# Fitting a helical minibinder to immunity protein 51

A tryptophan on a strand marked this site on immunity protein 51, part of a polymorphic toxin system from Hyphomicrobiales. The site also included an acidic loop bearing a phenylalanine and a largely hydrophobic C-terminal tail. Every structure and binding effect described here was predicted by computer, not measured.

Target sequence: MSRYTITLLKGERTDDEAVIGFDPPLRTFFLQGFDTDDDFGSPEIWLGTLLEEFPTLEGVIEAARRQGYEVRGLERADMIALLAEAGHDYEPSIAEKLGFIL

Starting minibinder, 82 residues: SRLMKYLKEIAKIVKKIKETEDPEEAYANLLELGKMIELAREATDDEDLVHGLFALLFATKNEYGERFGKEGEEAQRAVMAQ

Co-folded model of the target and the binder:
Amino acid sequence: MSRYTITLLKGERTDDEAVIGFDPPLRTFFLQGFDTDDDFGSPEIWLGTLLEEFPTLEGVIEAARRQGYEVRGLERADMIALLAEAGHDYEPSIAEKLGFIL
Amino acid sequence: SRLMKYLKEIAKIVKKIKETEDPEEAYANLLELGKMIELAREATDDEDLVHGLFALLFATKNEYGERFGKEGEEAQRAVMAQ
Repeated sequence: MSRYTITLLKGERTDDEAVIGFDPPLRTFFLQGFDTDDDFGSPEIWLGTLLEEFPTLEGVIEAARRQGYEVRGLERADMIALLAEAGHDYEPSIAEKLGFIL
Repeated sequence: SRLMKYLKEIAKIVKKIKETEDPEEAYANLLELGKMIELAREATDDEDLVHGLFALLFATKNEYGERFGKEGEEAQRAVMAQ
């Protein structure tokens, strides 16, 4: 799994330690940002938590935008590395084989 | 293994959350899910598995919120007040 640090903007708020990546077990691009103090320590936004939810990088970025987030700081080299990782064929994960993927 | 035991318990807890109609019971099990996932994280160095377990927690939490709405928020407050 690869993770690249990005900047997320939501209105006047900024998270310079947000993450975009590709999740091979779920075969999805994912995006996380804005720490919270909820009972679970969840990020405010986490796109890409379901099997094959975002098969394209553009899809996860557009989903973030539709929720009012803007992605900044995704460098060309990181974008190329993400796309290369997403282009591999992946076997089902052990969690998927055990049947507890949502 | 200890990891496999935790994974099986995680699956049971998720099933309980999805099957119960009581939002307080469902939320209490959501908290238990979080605790069990932390135990599983401590039992492995497989970062991809750990990421997937926290993704499952987040998805289950979102499903709880969609399922119960305002009653779920009230149930959360009631459980946390205990």

The binder's third helix lay across that tryptophan, target Trp46. Its second and fourth helices met the loop carrying target Asp39 and Phe40, while its first helix rested on Leu98 and Phe100 of the tail. Each candidate was made from the best design so far, called the working design, and compared with it.

## Along the third helix

The first candidate carried G52A+F58Y. Binder Gly52 had no steady contact with the target, while Phe58 lay against target Ser42, Trp46 and Thr49. The modelled interface improved, and both mutations were kept. Ala52 reached target Pro25. Tyr58 retained the old ring's contacts, added target Pro43 and hydrogen-bonded to the backbone of Glu44 and Trp46. The first helix gained packing on the tail, though binder His51 lost its hydrogen bond to target Arg3. The added methyl and hydroxyl could each have helped, but neither was tested alone.

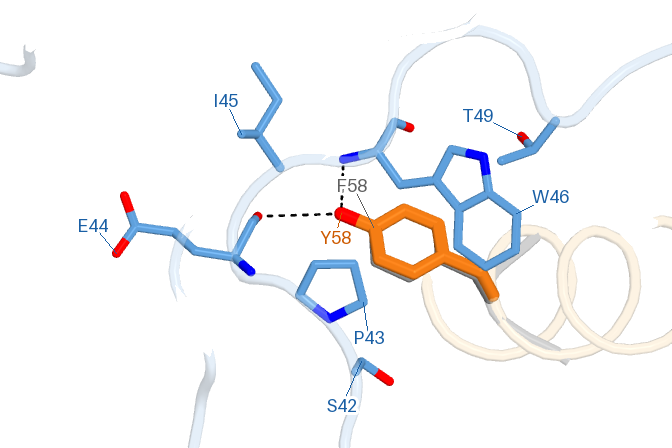
F58Y, with the old side chain gray, the new one orange, and target residues including Glu44, Trp46 and Thr49 blue. In every panel, a dashed line is a polar contact in that particular model; the text follows the consensus of the predictions, so the two can differ.

T60I replaced a third-helix threonine that had no regular partner on the target. This improved the modelled interface, and Ile60 joined the working design. It only grazed target Leu102, so contacts explained little; a nonpolar side chain may simply have suited those surroundings.

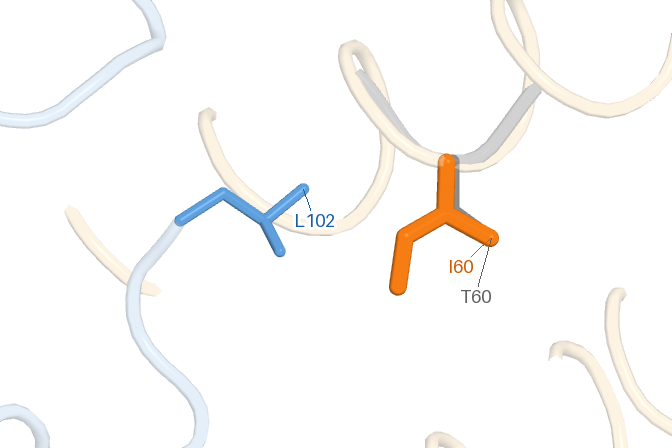
T60I beside target Leu102.

D48V changed a third-helix aspartate that hydrogen-bonded to the backbone of target Met1 and touched Met1 and Pro25. The modelled interface deteriorated sharply, so Asp48 stayed. Val48 met only Pro25, and the binder's contacts with the tail shifted. A valine side chain cannot hydrogen-bond, which probably cost this end of the helix an anchor.

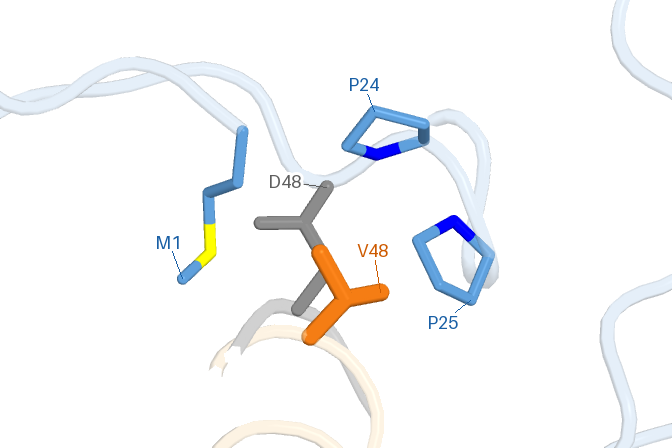
D48V near target Met1, Pro24 and Pro25.

A55G removed the binder methyl group that sat against target Trp46 and Thr49. Here the modelled interface deteriorated, and the mutation was dropped. Gly55 scarcely reached either residue, although binder Ala52 picked up target Leu26. Glycine probably left a small gap, and its flexibility may also have unsettled the helix.

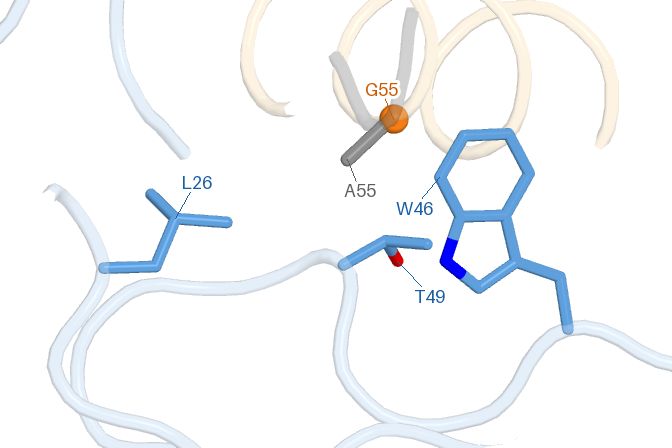
A55G with target Leu26, Trp46 and Thr49.

## The tail and the edges of the site

In the first helix, I10W replaced an isoleucine that rested on target Phe100. The modelled interface deteriorated, leaving Ile10 in place. Trp10 still met Phe100, but nearby contacts were reshuffled, with binder Leu7 and Leu49 both losing target Ile94. The larger ring seemed to disturb its neighbours without finding a new partner itself.

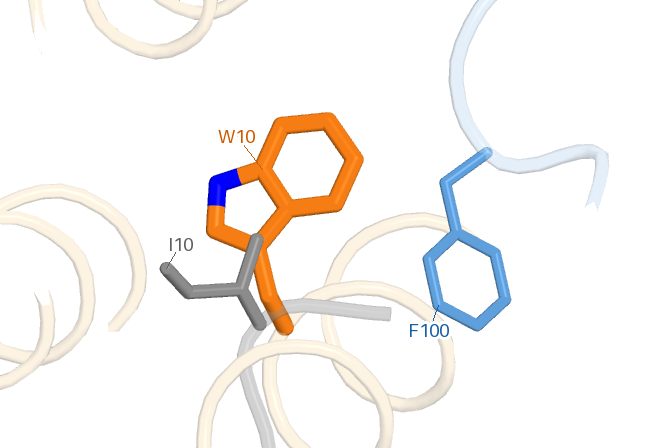
I10W beside target Phe100.

Y64F took the hydroxyl from a third-helix tyrosine with no lasting target contact. The modelled interface improved, and the candidate became the working design. Phe64 made no steady contact either, so the contacts did not explain the gain.

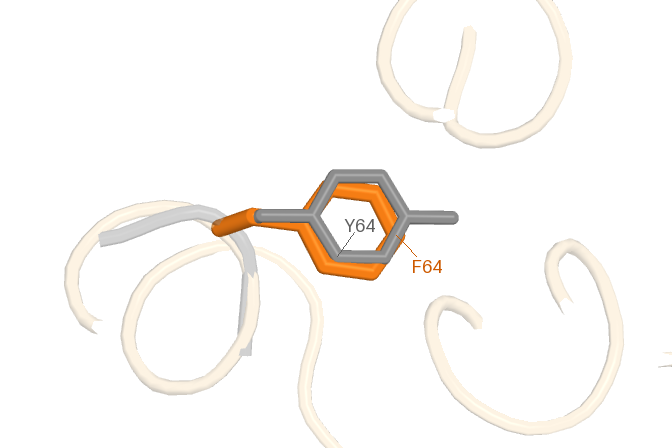
Y64F, with no target residue near enough to be drawn.

Binder Leu49, early in the third helix, leaned on target Ile94. With L49Y, the modelled interface deteriorated greatly, and leucine was retained. Tyr49 touched target Ser93 instead and hydrogen-bonded to the backbone of Ala95, while binder Leu7 lost target Leu98. The new hydrogen bond apparently did not repay the lost hydrophobic packing.

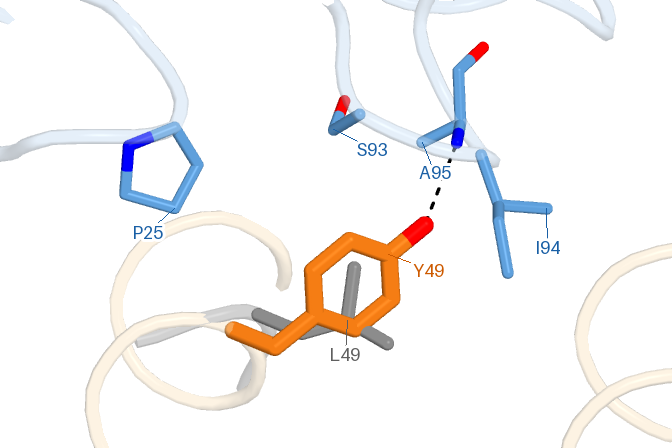
L49Y among target Pro25, Ser93, Ile94 and Ala95.

## The acidic loop and the neighbouring strand

Y27E altered a second-helix tyrosine that hydrogen-bonded to target Asp39 and lay against Phe40. The modelled interface deteriorated severely, and Tyr27 stayed. Glu27 found no steady partner, and binder Leu30 and Leu31 lost Phe40, which now met binder Glu38 and Phe54. Removing the ring and placing a negative charge near an acidic loop probably both contributed.

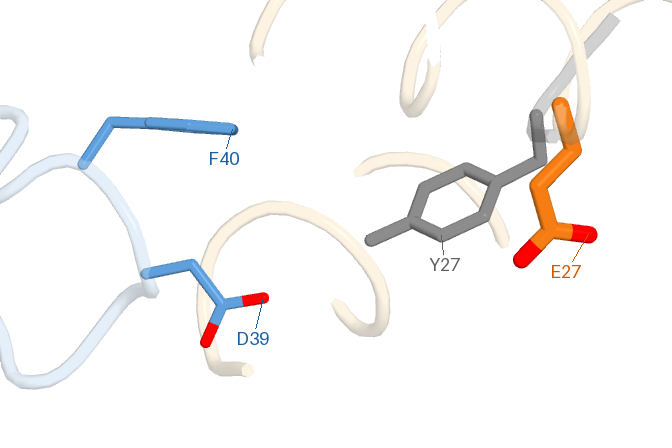
Y27E with target Asp39 and Phe40.

A55V+Y58L changed two binder residues that touched target Trp46 and Thr49, with Tyr58 also bonding to the strand's backbone. The modelled interface deteriorated steeply, and neither mutation was kept. The binder could not be placed reliably, leaving no new contacts to read. Valine may have crowded a tight spot, and leucine lacked the tyrosine hydroxyl, but their effects could not be separated.

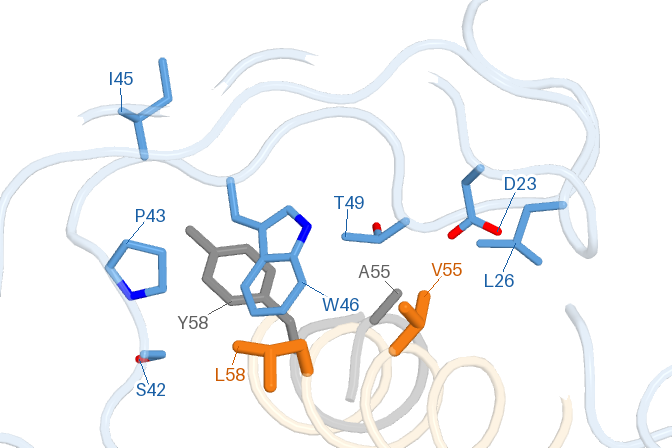
A55V+Y58L, with target residues including Ser42, Trp46 and Thr49.

Lys61, in the binder's third helix, formed a salt bridge with target Asp38 and touched Phe40. Under K61R the modelled interface deteriorated, so lysine remained. Arg61 preserved both interactions and added a hydrogen bond to target Ser42. Those contacts did not account for the result, a reminder that an extra bond need not raise predicted affinity.

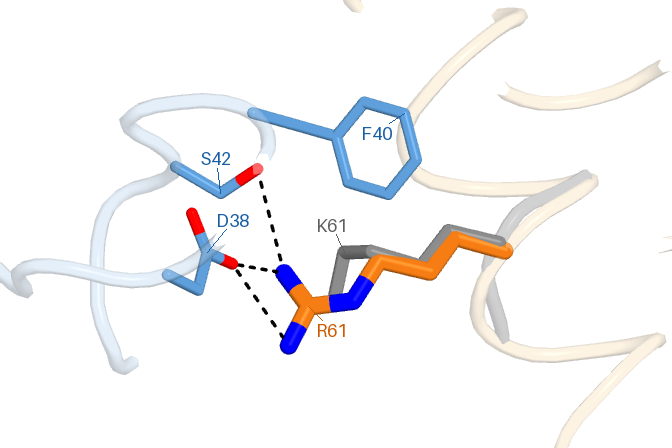
K61R near target Asp38, Phe40 and Ser42.

Y27H+F54Y changed both the binder tyrosine at target Asp39 and Phe40 and a third-helix phenylalanine on Trp46. The modelled interface deteriorated markedly, and the pair was discarded. Tyr54 still lay on Trp46, but His27 had no stable contact, and binder Leu30 and Leu31 again lost Phe40. The resemblance to Y27E pointed toward position 27, without clearing F54Y.

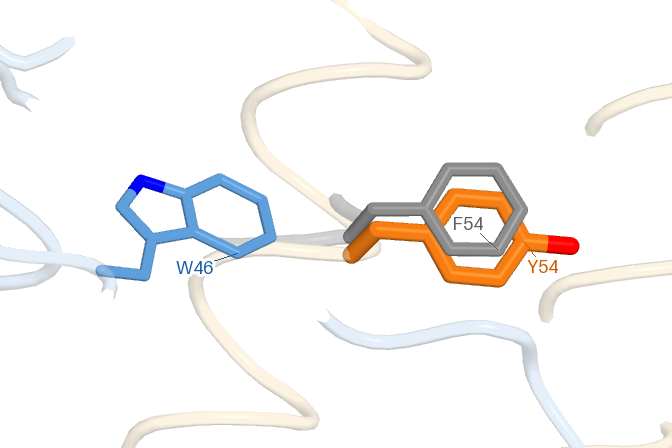
F54Y beside target Trp46.

## The hydrophobic surface around target Phe100

A52F put an aromatic ring where a binder alanine nestled against target Pro25 and Leu26. The modelled interface deteriorated heavily, and Ala52 was retained. Phe52 lost Pro25, kept Leu26 and extended to target Ala95, Phe100 and Ile101. Although it touched more of the target, it was probably too bulky for the helix to sit comfortably.

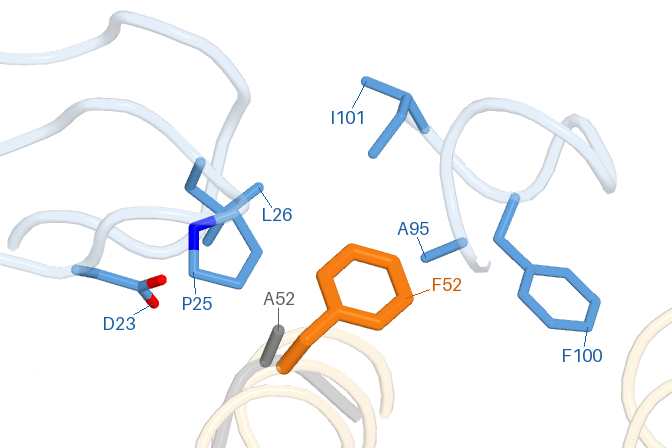
A52F amid target residues including Pro25, Leu26, Ala95 and Phe100.

A11S+Y27R replaced a first-helix alanine on target Phe100 along with the tyrosine at Asp39 and Phe40. Together they made the modelled interface deteriorate sharply, and neither was carried forward. Ser11 kept Phe100, whereas Arg27 held no steady contact, and binder Leu30, Leu31 and Lys61 all lost Phe40. Even a charge complementary to the loop seemed a poor substitute for tyrosine, though serine may have shared the blame.

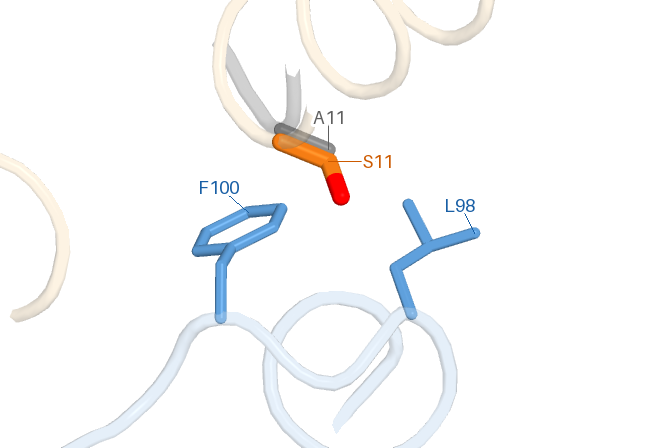
A11S with target Leu98 and Phe100.

K18D reversed the charge of a first-helix lysine that only brushed target Leu102. The modelled interface deteriorated drastically, so Lys18 stayed. No dependable binding arrangement emerged, and so faint a contact could not explain why. Aspartate, a poor helix former, may have disturbed the binder's own fold or its charge balance.

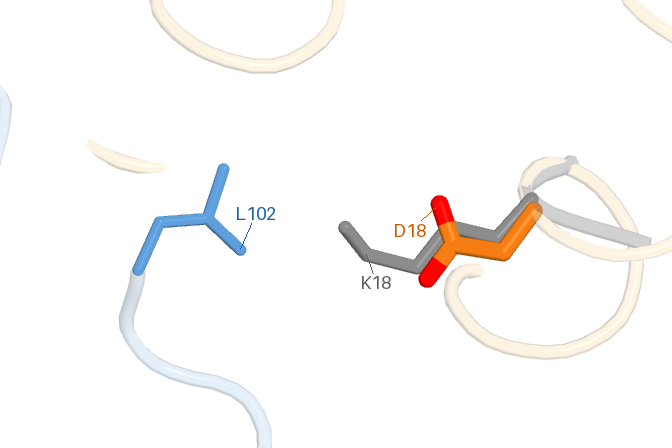
K18D laid onto the earlier design's pose, beside target Leu102.

L49V+A52I shortened the binder leucine on target Ile94 and enlarged the alanine on Pro25 and Leu26. The modelled interface deteriorated, and the working design stood. Val49 no longer reached the target, while Ile52 kept alanine's partners. Lost packing at position 49 or crowding at 52 could have been responsible, the latter being consistent with A52F.

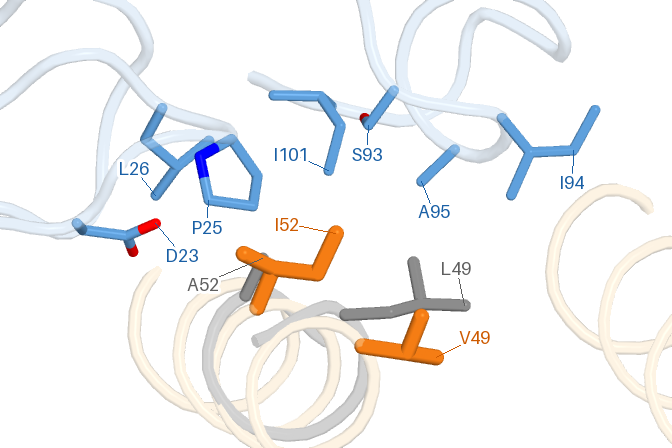
L49V+A52I, with target residues including Pro25, Leu26 and Ile94.

In the third helix, L53Q+F54L replaced a leucine touching target Phe100 and the phenylalanine on Trp46. The modelled interface deteriorated greatly, and both were rejected. Gln53 lost steady contact, while Leu54 still met Trp46. A polar amide probably suited the hydrophobic tail poorly, and leucine may have covered the tryptophan less well than a ring had.

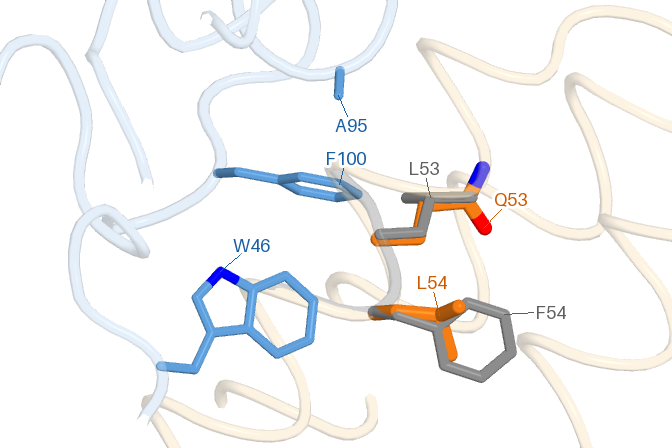
L53Q+F54L with target Trp46, Ala95 and Phe100.

## Polar contacts from the N-terminus to the strand

Y27W+D48I changed the binder residues that hydrogen-bonded to target Asp39 and the Met1 backbone, respectively. The modelled interface deteriorated severely, and the candidate was set aside. Trp27 still touched target Phe40 and Ile48 touched Pro25, but both hydrogen bonds were gone. As with D48V, nonpolar contact seemed unable to replace a well-placed polar group.

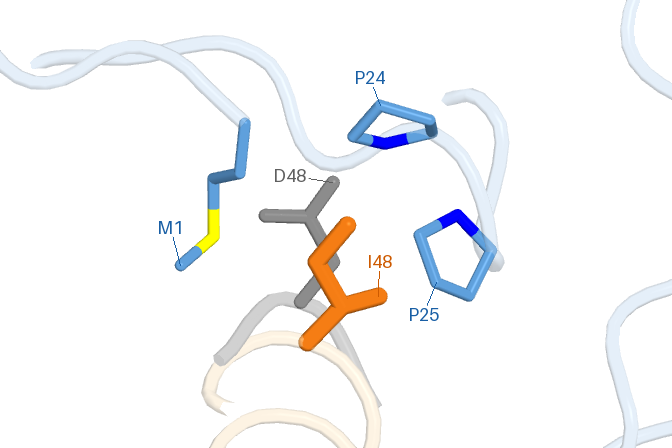
D48I near target Met1, Pro24 and Pro25.

Y58P replaced the binder tyrosine that spanned target Ser42, Pro43, Trp46 and Thr49 and bonded to the strand's backbone. The modelled interface deteriorated steeply, and Tyr58 remained. The prediction settled on no trustworthy placement. Proline offered neither aromatic ring nor hydroxyl and, lacking a backbone amide hydrogen, probably distorted the helix too.

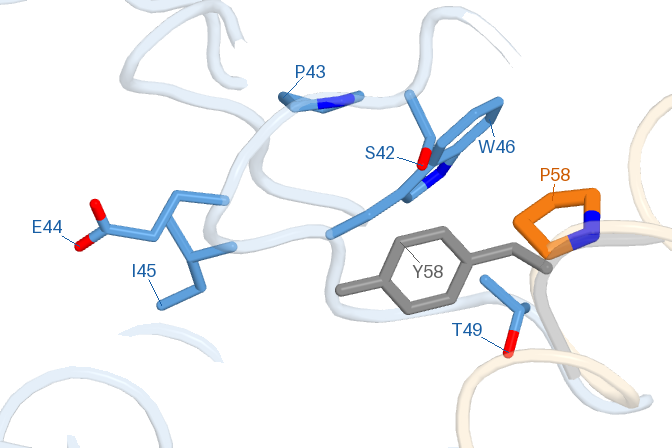
Y58P, with target residues including Pro43, Glu44 and Trp46.

A55F+K61L enlarged the binder alanine against target Trp46 and Thr49 and removed the lysine at Asp38 and Phe40. With this pair the modelled interface deteriorated drastically, and the working design was unchanged. The binder's position became too uncertain to assign contacts. A clash at the strand, loss of the salt bridge, or both were plausible causes.

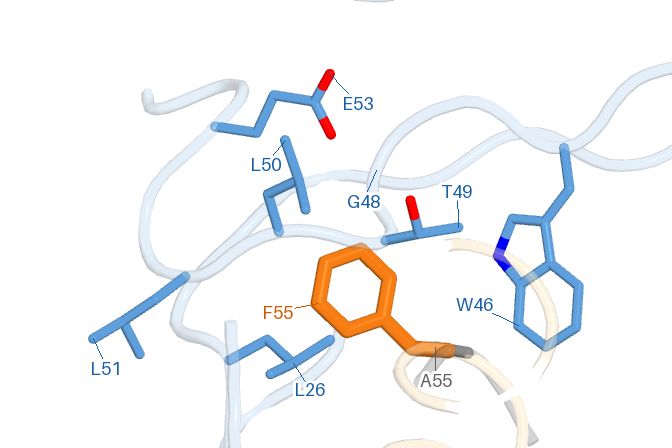
A55F laid onto the earlier design's pose, with target residues including Leu26, Trp46 and Thr49.

## The interface as a whole

The best design carried G52A+F58Y+T60I+Y64F. Its modelled interface was greatly improved over the start and was predicted with confidence.

Final sequence: SRLMKYLKEIAKIVKKIKETEDPEEAYANLLELGKMIELAREATDDEDLVHALFALLYAIKNEFGERFGKEGEEAQRAVMAQ

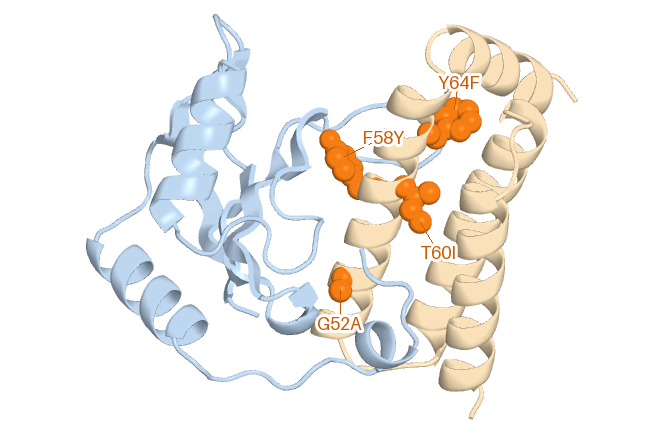
The final complex, with the target pale blue, the binder pale orange and side chains that differ from the start as orange spheres.

The predictions favored a third helix fitted closely over target Trp46. On the binder, this meant a tyrosine at 58 bonding to the strand's backbone, Phe54 and His51 alongside, and small alanines at 52 and 55. At the acidic loop they favored binder Tyr27, pairing a ring for target Phe40 with a hydroxyl for Asp39, and Lys61 opposite Asp38. Binder Asp48 supplied a hydrogen bond to the target's N-terminal backbone. The tail was best met by aliphatic binder residues such as Leu7, Ile10, Leu49 and Leu53. Nonpolar Ile60 and Phe64 were also preferred, despite little or no target contact.

The predictions disfavored a bulky ring at binder positions 10, 49 or 52, glycine at 55, proline at 58, arginine at 61 and aspartate at 18. Larger residues at 55 fared poorly too, though only tested alongside other mutations. Every candidate that replaced Tyr27 or Asp48 had a far poorer modelled interface.